Designing an antibody Fv against a cupin domain

How can an antibody grip a surface that mixes greasy side chains, exposed backbone and charges of both signs? Nonpolar groups gain from being covered, while polar groups need new partners for the water they lose. This site, on a cupin type-2 domain-containing protein from Pseudomonadota, poses both problems at once.

Target sequence: MKLAAGGKIPPHTHPDERVTTVLSGTLFVGFGATFDETGMVSIPTGAVYVAPAQTPHYVWAKDGAVSYQEMGIGPTGTSFIPAKSPP

Starting Fv: VH: EVQLVESGGGLVKPGGSLKLSCAASGFTITDHDMSWVRQTPEKRLEWVAMIIRKTGKKYYPDSVKGRFTISRDNAKNTLYLQMSSLRSEDTAMYYCARVTDFGTFDYWGQGTLVTVSA VL: DIQMTQSPASQSASLGESVTITCLASQTIIKLVAWYQQKPGKSPQLLIYAADFLADGVPSRFSGSGSGTKFSFKISSLQAEDFVSYYCQQTLNIPLTFGGGTKLEIK

Predicted complex (target, then binder):
Amino acid sequence: MKLAAGGKIPPHTHPDERVTTVLSGTLFVGFGATFDETGMVSIPTGAVYVAPAQTPHYVWAKDGAVSYQEMGIGPTGTSFIPAKSPP
Amino acid sequence: EVQLVESGGGLVKPGGSLKLSCAASGFTITDHDMSWVRQTPEKRLEWVAMIIRKTGKKYYPDSVKGRFTISRDNAKNTLYLQMSSLRSEDTAMYYCARVTDFGTFDYWGQGTLVTVSA
Amino acid sequence: DIQMTQSPASQSASLGESVTITCLASQTIIKLVAWYQQKPGKSPQLLIYAADFLADGVPSRFSGSGSGTKFSFKISSLQAEDFVSYYCQQTLNIPLTFGGGTKLEIK
């Protein structure tokens, strides 16, 4: 998976646990159903994070392009969480 | 109600500069990512700038990088686009737009026309 | 950059018919596609995001589908006001990019 600088994947879930290894750049990760840039954790090149099954999370290439590899046992899928726009 | 009102468009010669404004009402500009999107005379839509709500991080396509600057005045609830080194291909209707967490544009202004002509 | 190839460029149809518009992404965008309507002289309006979520207030005759690289946008039971222009947009990567548009014309 490759995100250009500024690329985002909004809140979503997977049916299986996903283990993500950052191959280049720095990936910003947050957990929850609403995108919150202020609480995200940086995952540098060579580091790993885990999204448990059915756990809402989101990612952002805040500081530059990032490439990463996701691994899971399956069945695989991605379910986005509909936006609720506050005023 | 959410409203976005652009201003500052006009006729400018190549190499010139222009600053666009977008007055926002019905929401606080620092609670949403904000963007400029242009529509060319051929009706193509092109994204040209984005500013991220809390951090103020800015993004541009290569076509305008180094020539355009997005900024905001939070006290005035106003978004800006400073354009310099303008080219004929920058001729377009410029829209101010609010960005959702999905990277979509849920509210747009009416647009302001920029014409770059010798 | 992710290119969005939208087809057809124009489409004729009659009131009450259904039409489908297609966008092809040059690489996978998961389901991160949006569809906009633009009436003449007006700014675009968001209809669909994340391939198949309807934006608030959008009539149910509009729908979207697809994943990966191929996406479809469908209007069922065409109304007179639907004969305008439509655009897709990928929302995964910067630069955010749009399809070339489809003009829907009444027969």

Residues are numbered sequentially along each chain, and those without a heavy-chain or light-chain label belong to the target. All structures and outcomes here are computed, not measured. Each variant is built from and compared with the current lead, initially the starting Fv.

1. What does removing a methyl group with heavy-chain T55S do? Predicted binding is stronger, and this variant becomes the current lead. Serine keeps threonine's backbone and side-chain hydrogen bonds to target Glu37 but no longer packs against it, and heavy-chain Arg53 loses its bond to the Phe35 backbone. The methyl seems dispensable, though these losses do not explain the gain.

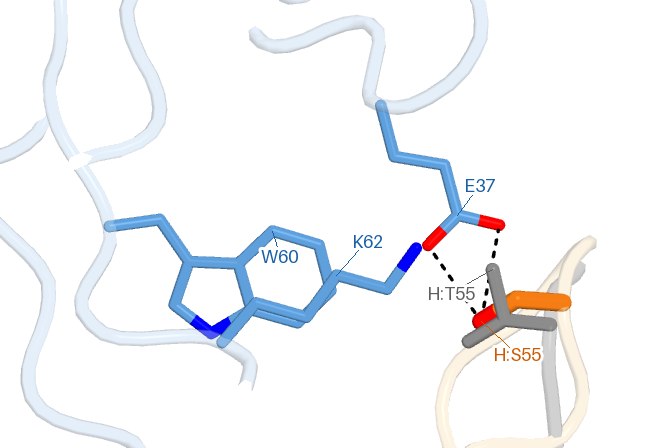
Heavy-chain T55S, with the old side chain gray, the new one orange and target Glu37, Trp60 and Lys62 blue. Throughout, dashed lines are the polar contacts of just the one model drawn; the text counts only contacts that most of the models share.

2. What follows from heavy-chain H32Y and G103Y with light-chain I94L? This variant is expected to be a much stronger binder, and all three substitutions carry forward. Where glycine made no lasting contact, heavy-chain Tyr103 lies against target Lys8 and hydrogen-bonds to Trp60 and the Gly6 backbone. Lys8 trades its salt bridge with heavy-chain Asp33 for a bond to the backbone of heavy-chain Asp101. Heavy-chain Tyr32 only grazes Pro86, and light-chain Leu94 keeps Gly6 but leaves Ala5. A ring that fills space and places a hydroxyl among polar partners plausibly explains the gain, but no substitution is tested alone.

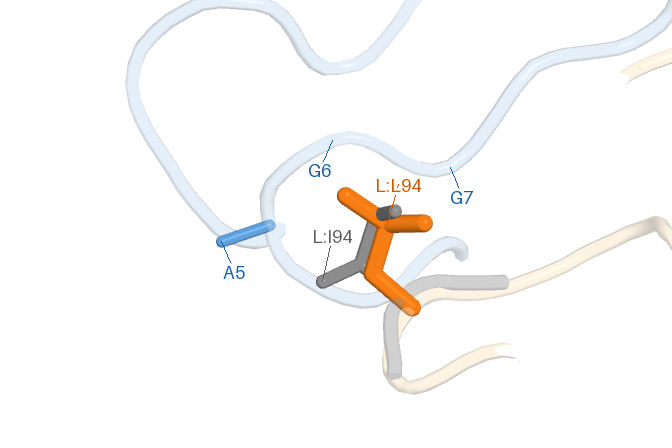
Light-chain I94L beside target Ala5, Gly6 and Gly7.

3. How does heavy-chain Y59I fare with light-chain Y49F, F53Y and L94M? Predicted binding is weaker, so the lead stays. Heavy-chain Tyr59 covered target Gly6 and Trp60 and bonded to the Lys62 backbone, whereas isoleucine hardly reaches Gly6. Light-chain Phe49, lacking a hydroxyl, loses the bond to the Ala83 backbone. Light-chain Tyr53 gains a bond to the Phe80 backbone and light-chain Met94 reaches Ala5, apparently without making up for the lost tyrosines.

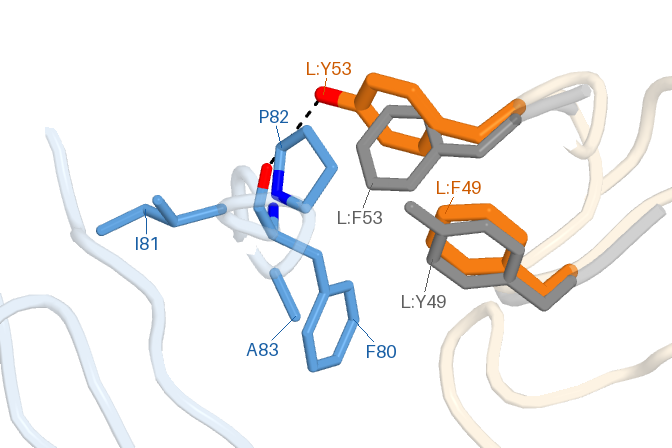
Light-chain F53Y and Y49F near target Phe80, Pro82 and Ala83.

4. What if light-chain F53Y comes instead with light-chain V33A and heavy-chain I29F and K57I? Predicted binding is about the same, and none is kept. Light-chain Tyr53 again bonds to the target's Phe80 backbone while giving up Ile81. Heavy-chain Ile57 still rests on Lys62 but cannot form lysine's salt bridge with Asp63. The other two positions make no steady target contact. The effects may be small or may cancel.

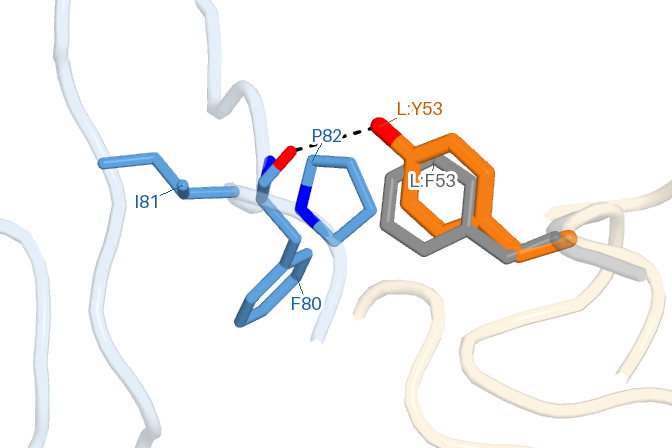
Light-chain F53Y beside target Phe80, Ile81 and Pro82.

5. What comes of heavy-chain D33E, K57Y and Y59I with light-chain L94E? The predicted effect is strongly negative. Heavy-chain Glu33 forms a salt bridge with target Lys8, but the bridge to Asp63 disappears, as do heavy-chain Tyr59's packing and hydrogen bond. Bonds to Glu37 also go. Light-chain Glu94 puts a charge against nonpolar Ala5, where shedding water may be costly.

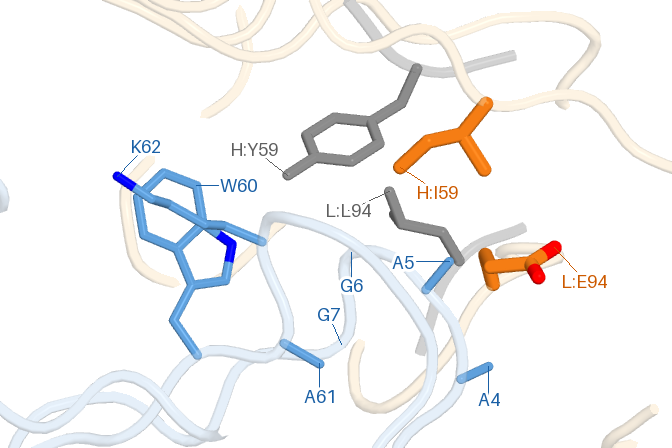
Light-chain L94E and heavy-chain Y59I near target Ala5, Gly6, Trp60 and Lys62.

6. How about heavy-chain S55Y with light-chain L32M, A50L and T91Q? This variant is expected to be a much weaker binder. Packing grows, as light-chain Met32 adds target Ile9 and light-chain Leu50 settles on Phe80, while light-chain Gln91 only skims Lys8. However, heavy-chain Tyr55 leans on Glu37 without serine's hydrogen bond, heavy-chain Lys54 lets go of Glu37, and the Asp63 salt bridge breaks. The bulky ring may displace this heavy-chain loop.

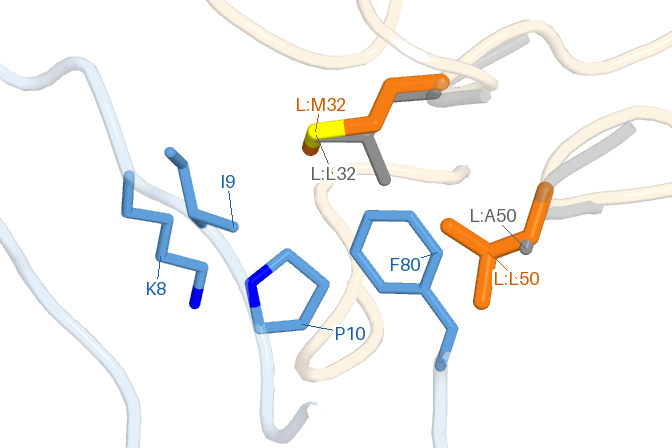
Light-chain L32M and A50L near target Ile9, Pro10 and Phe80.

7. What happens with heavy-chain F102Y and light-chain L32I, D56T and L94Y? Predicted binding is much weaker. Heavy-chain Tyr102 adds a bond to the target's Ile81 backbone, light-chain Ile32 picks up Ile9, and light-chain Tyr94 stays on Gly6. Against that, light-chain Thr56 lacks aspartate's bond to Ser85, light-chain Ile30 leaves Thr78 and light-chain Leu92 leaves Ile9. These modest shifts do not readily explain so large a drop.

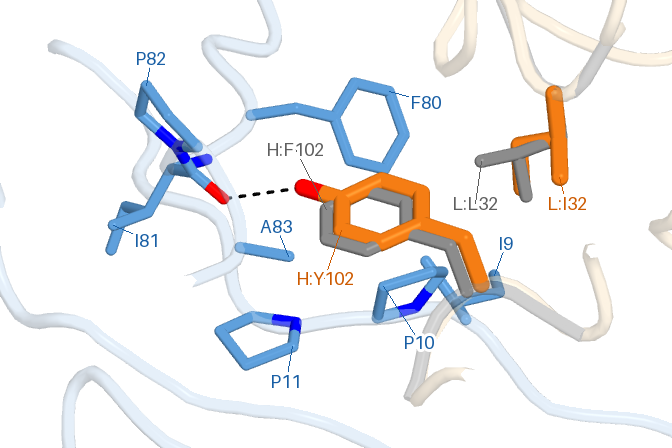
Heavy-chain F102Y and light-chain L32I near target Ile9, Pro10, Phe80 and Ile81.

8. And heavy-chain F102Y alone? It is predicted to be harmless but no help, and is not adopted. The ring still sits against target Pro10, Phe80 and Ala83, and the new hydroxyl bonds to the Ile81 backbone, perhaps only repaying the cost of leaving water. Light-chain Ile30 again loses Thr78. The drop in variant 7 therefore probably involves its light-chain substitutions.

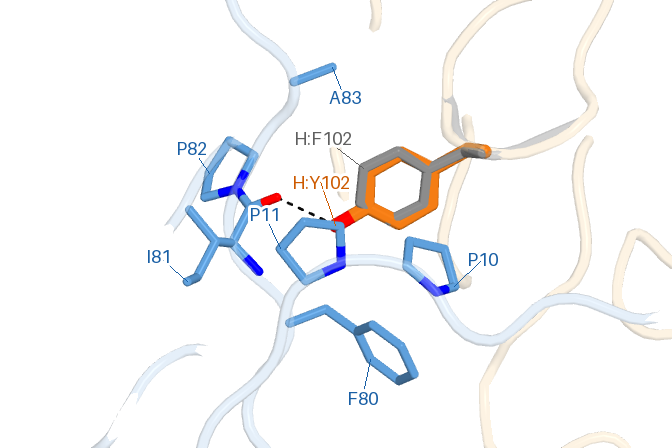
Heavy-chain F102Y among target Pro10, Phe80, Ile81 and Ala83.

9. What does heavy-chain K57I do by itself? Predicted binding is essentially unchanged, and the lead stands. Isoleucine preserves the packing on target Lys62, while the Asp63 salt bridge and heavy-chain Tyr103's bond to Trp60 are lost. Neither seems essential, perhaps because water can satisfy these polar groups about as well.

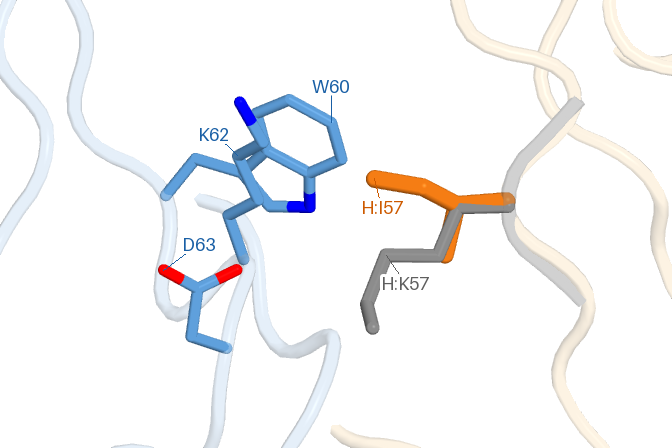
Heavy-chain K57I beside target Trp60, Lys62 and Asp63.

10. What about heavy-chain D101E, F102Y and Y103L with light-chain D56L? The set is predicted to be very harmful. Heavy-chain Leu103 still touches target Lys8 but cannot hydrogen-bond to Gly6 or Trp60. Heavy-chain Glu101 bonds to the Phe35 backbone but loses the backbone bond to Lys8, and light-chain Leu56 forfeits the bond to Ser85. Since heavy-chain F102Y is neutral alone, these polar losses are likelier causes.

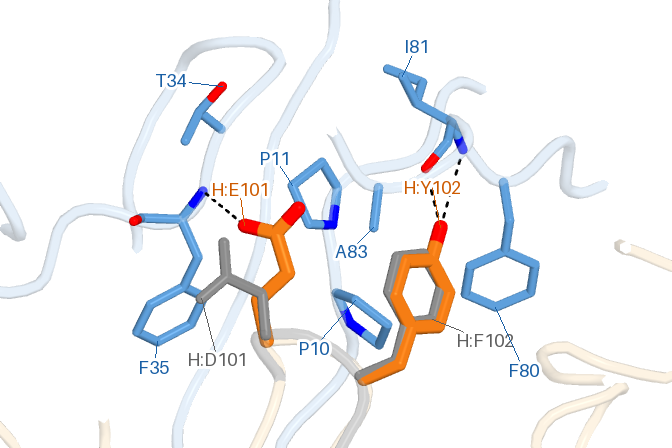
Heavy-chain F102Y and D101E near target Pro10, Phe35, Phe80 and Ile81.

11. How do heavy-chain Y32H and Y103H fare with light-chain L92V? The variant is expected to be a weaker binder. Heavy-chain His103 lies against target Gly7 and Lys8 without tyrosine's hydrogen bonds, and heavy-chain His32 merely brushes Pro87. Light-chain Val92 keeps the backbone pairing with Lys8 but appears too short to reach Met1, Leu3 and Ile9 as leucine did. Both the polar and the nonpolar losses could contribute.

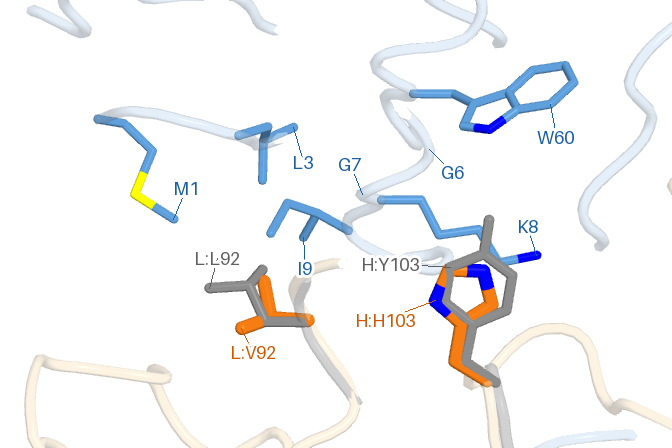
Light-chain L92V and heavy-chain Y103H near target Met1, Leu3, Lys8, Ile9 and Trp60.

12. What results from heavy-chain R53Y and Y103K with light-chain L94W? Predicted binding is far weaker. Neither new heavy-chain residue holds the target, so all of heavy-chain Tyr103's contacts vanish, and a lysine there may be repelled by Lys8. Light-chain Trp94 meets Ala4 instead of Gly6. Heavy-chain Ile52 also leaves Trp60 and heavy-chain Lys54 leaves Glu37, suggesting a wider disturbance.

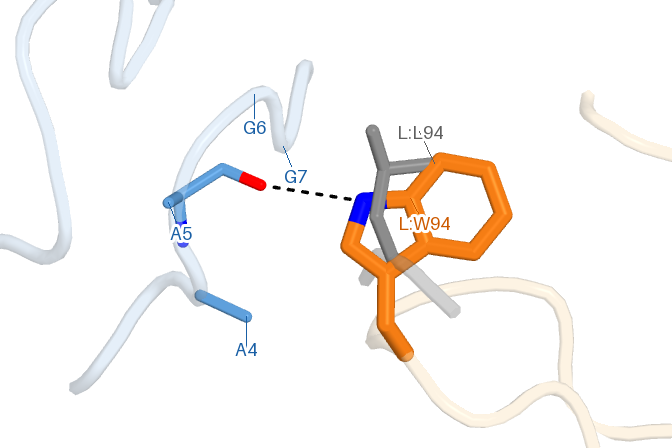
Light-chain L94W beside target Ala4, Ala5, Gly6 and Gly7.

13. Where do heavy-chain K57I and Y103Q with light-chain L94F take the design? The predicted effect is negative. Heavy-chain Gln103 keeps contact with target Lys8 but, though polar, does not reproduce the bonds to Gly6 and Trp60. Heavy-chain Asp101 loses its backbone bond to Lys8, while light-chain Phe94 remains on Gly6. With heavy-chain K57I neutral alone, the missing tyrosine is the main suspect, though phenylalanine is not cleared.

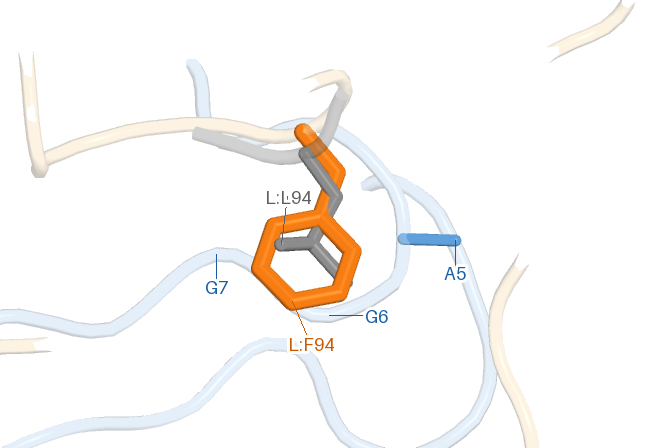
Light-chain L94F beside target Ala5, Gly6 and Gly7.

14. What does exchanging one positive side chain for another with heavy-chain K54R do? The predicted effect is neutral, and lysine stays. Arginine makes the same backbone bond to target Glu37 and the same packing on Glu37 and Thr38, contacts that either long side chain seems able to support.

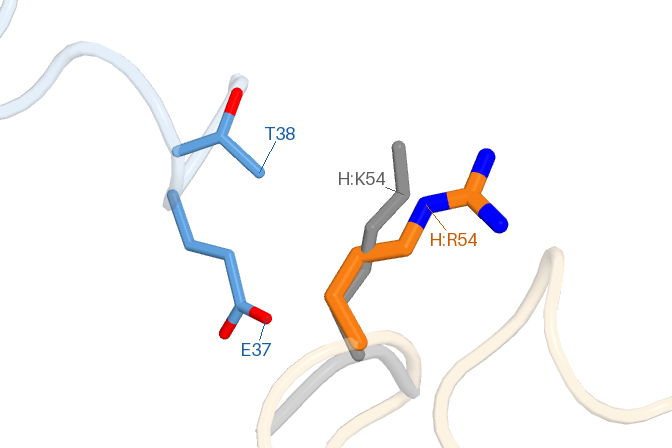
Heavy-chain K54R beside target Glu37 and Thr38.

15. What about heavy-chain I29F, D31N and K57I with light-chain V33A? Together they are predicted to be helpful, and this variant becomes the current lead. Where aspartate had no stable contact, heavy-chain Asn31 bonds to the backbone of target Pro87, and neighboring heavy-chain Tyr32 now bonds to that of Pro86. Heavy-chain Ile57 keeps Lys62 and drops Asp63, while the other two stay off the target. A neutral amide may suit the target's chain end better than a carboxylate. Variant 4 shares the other three substitutions without a gain, which points to heavy-chain D31N, but it also carries light-chain F53Y, so the comparison is imperfect.

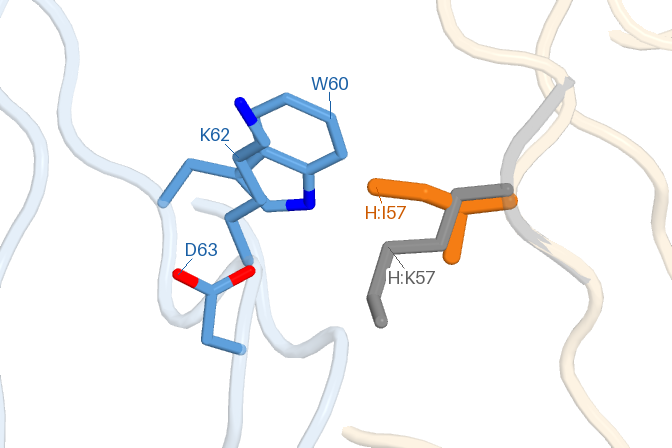
Heavy-chain K57I near target Trp60, Lys62 and Asp63.

16. What follows from heavy-chain Y32T, D33Y and I52T with light-chain F53V? Predicted binding is much weaker. Heavy-chain Tyr33 replaces a close approach of like charges with a hydrogen bond to target Glu37, but the smaller residues all give up contact. Heavy-chain Thr32 loses Pro86, heavy-chain Thr52 scarcely reaches Trp60, and light-chain Val53 leaves Phe80 and Ile81. The bond to Pro87 goes too, and the losses apparently outweigh the relief.

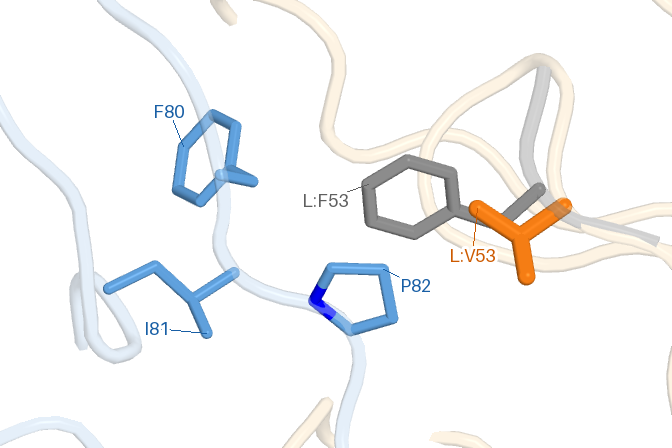
Light-chain F53V beside target Phe80, Ile81 and Pro82.

17. What does restoring lysine with heavy-chain I57K do? Predicted binding stays about level, so isoleucine remains. The salt bridge to target Asp63 returns in place of packing on Lys62. As in variant 9, the two arrangements seem interchangeable.

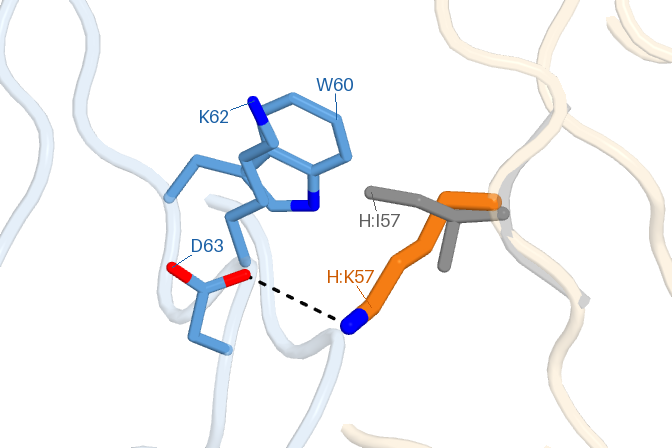
Heavy-chain I57K beside target Trp60, Lys62 and Asp63.

The best design overall is variant 15, which has a confidently predicted interface and is expected to be a much stronger binder than the start. It carries heavy-chain I29F, D31N, H32Y, T55S, K57I and G103Y, with light-chain V33A and I94L.

Final Fv: VH: EVQLVESGGGLVKPGGSLKLSCAASGFTFTNYDMSWVRQTPEKRLEWVAMIIRKSGIKYYPDSVKGRFTISRDNAKNTLYLQMSSLRSEDTAMYYCARVTDFYTFDYWGQGTLVTVSA VL: DIQMTQSPASQSASLGESVTITCLASQTIIKLAAWYQQKPGKSPQLLIYAADFLADGVPSRFSGSGSGTKFSFKISSLQAEDFVSYYCQQTLNLPLTFGGGTKLEIK

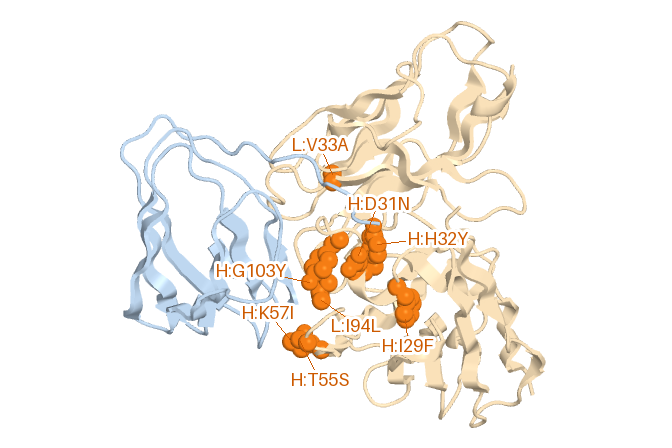
The final complex, with the target pale blue, the binder pale orange and side chains that differ from the start as orange spheres.

What, then, does this target want? The predictions favor tyrosines at heavy-chain 59 and 103, which pack around target Gly6, Lys8 and Trp60 while bonding to backbone. They favor nonpolar cover for Pro10 and Phe80 from an aromatic ring at heavy-chain 102 and leucine at light-chain 32, with another ring at light-chain 53 on Phe80 and Pro82. Leucines at light-chain 92 and 94 cover the target's N-terminal stretch. On the polar side, they favor a small hydroxyl at heavy-chain 55 for Glu37, and asparagine and tyrosine at heavy-chain 31 and 32 for the terminal prolines. Heavy-chain 54 accepts lysine or arginine, and heavy-chain 57 lysine or isoleucine.

The predictions argue against replacing heavy-chain Tyr59 or Tyr103, shrinking the packing residues, putting bulk at heavy-chain 55, or putting a ring or charge at light-chain 94, although these warnings all rest on combined substitutions. An added salt bridge or hydrogen bond does not by itself ensure stronger predicted binding.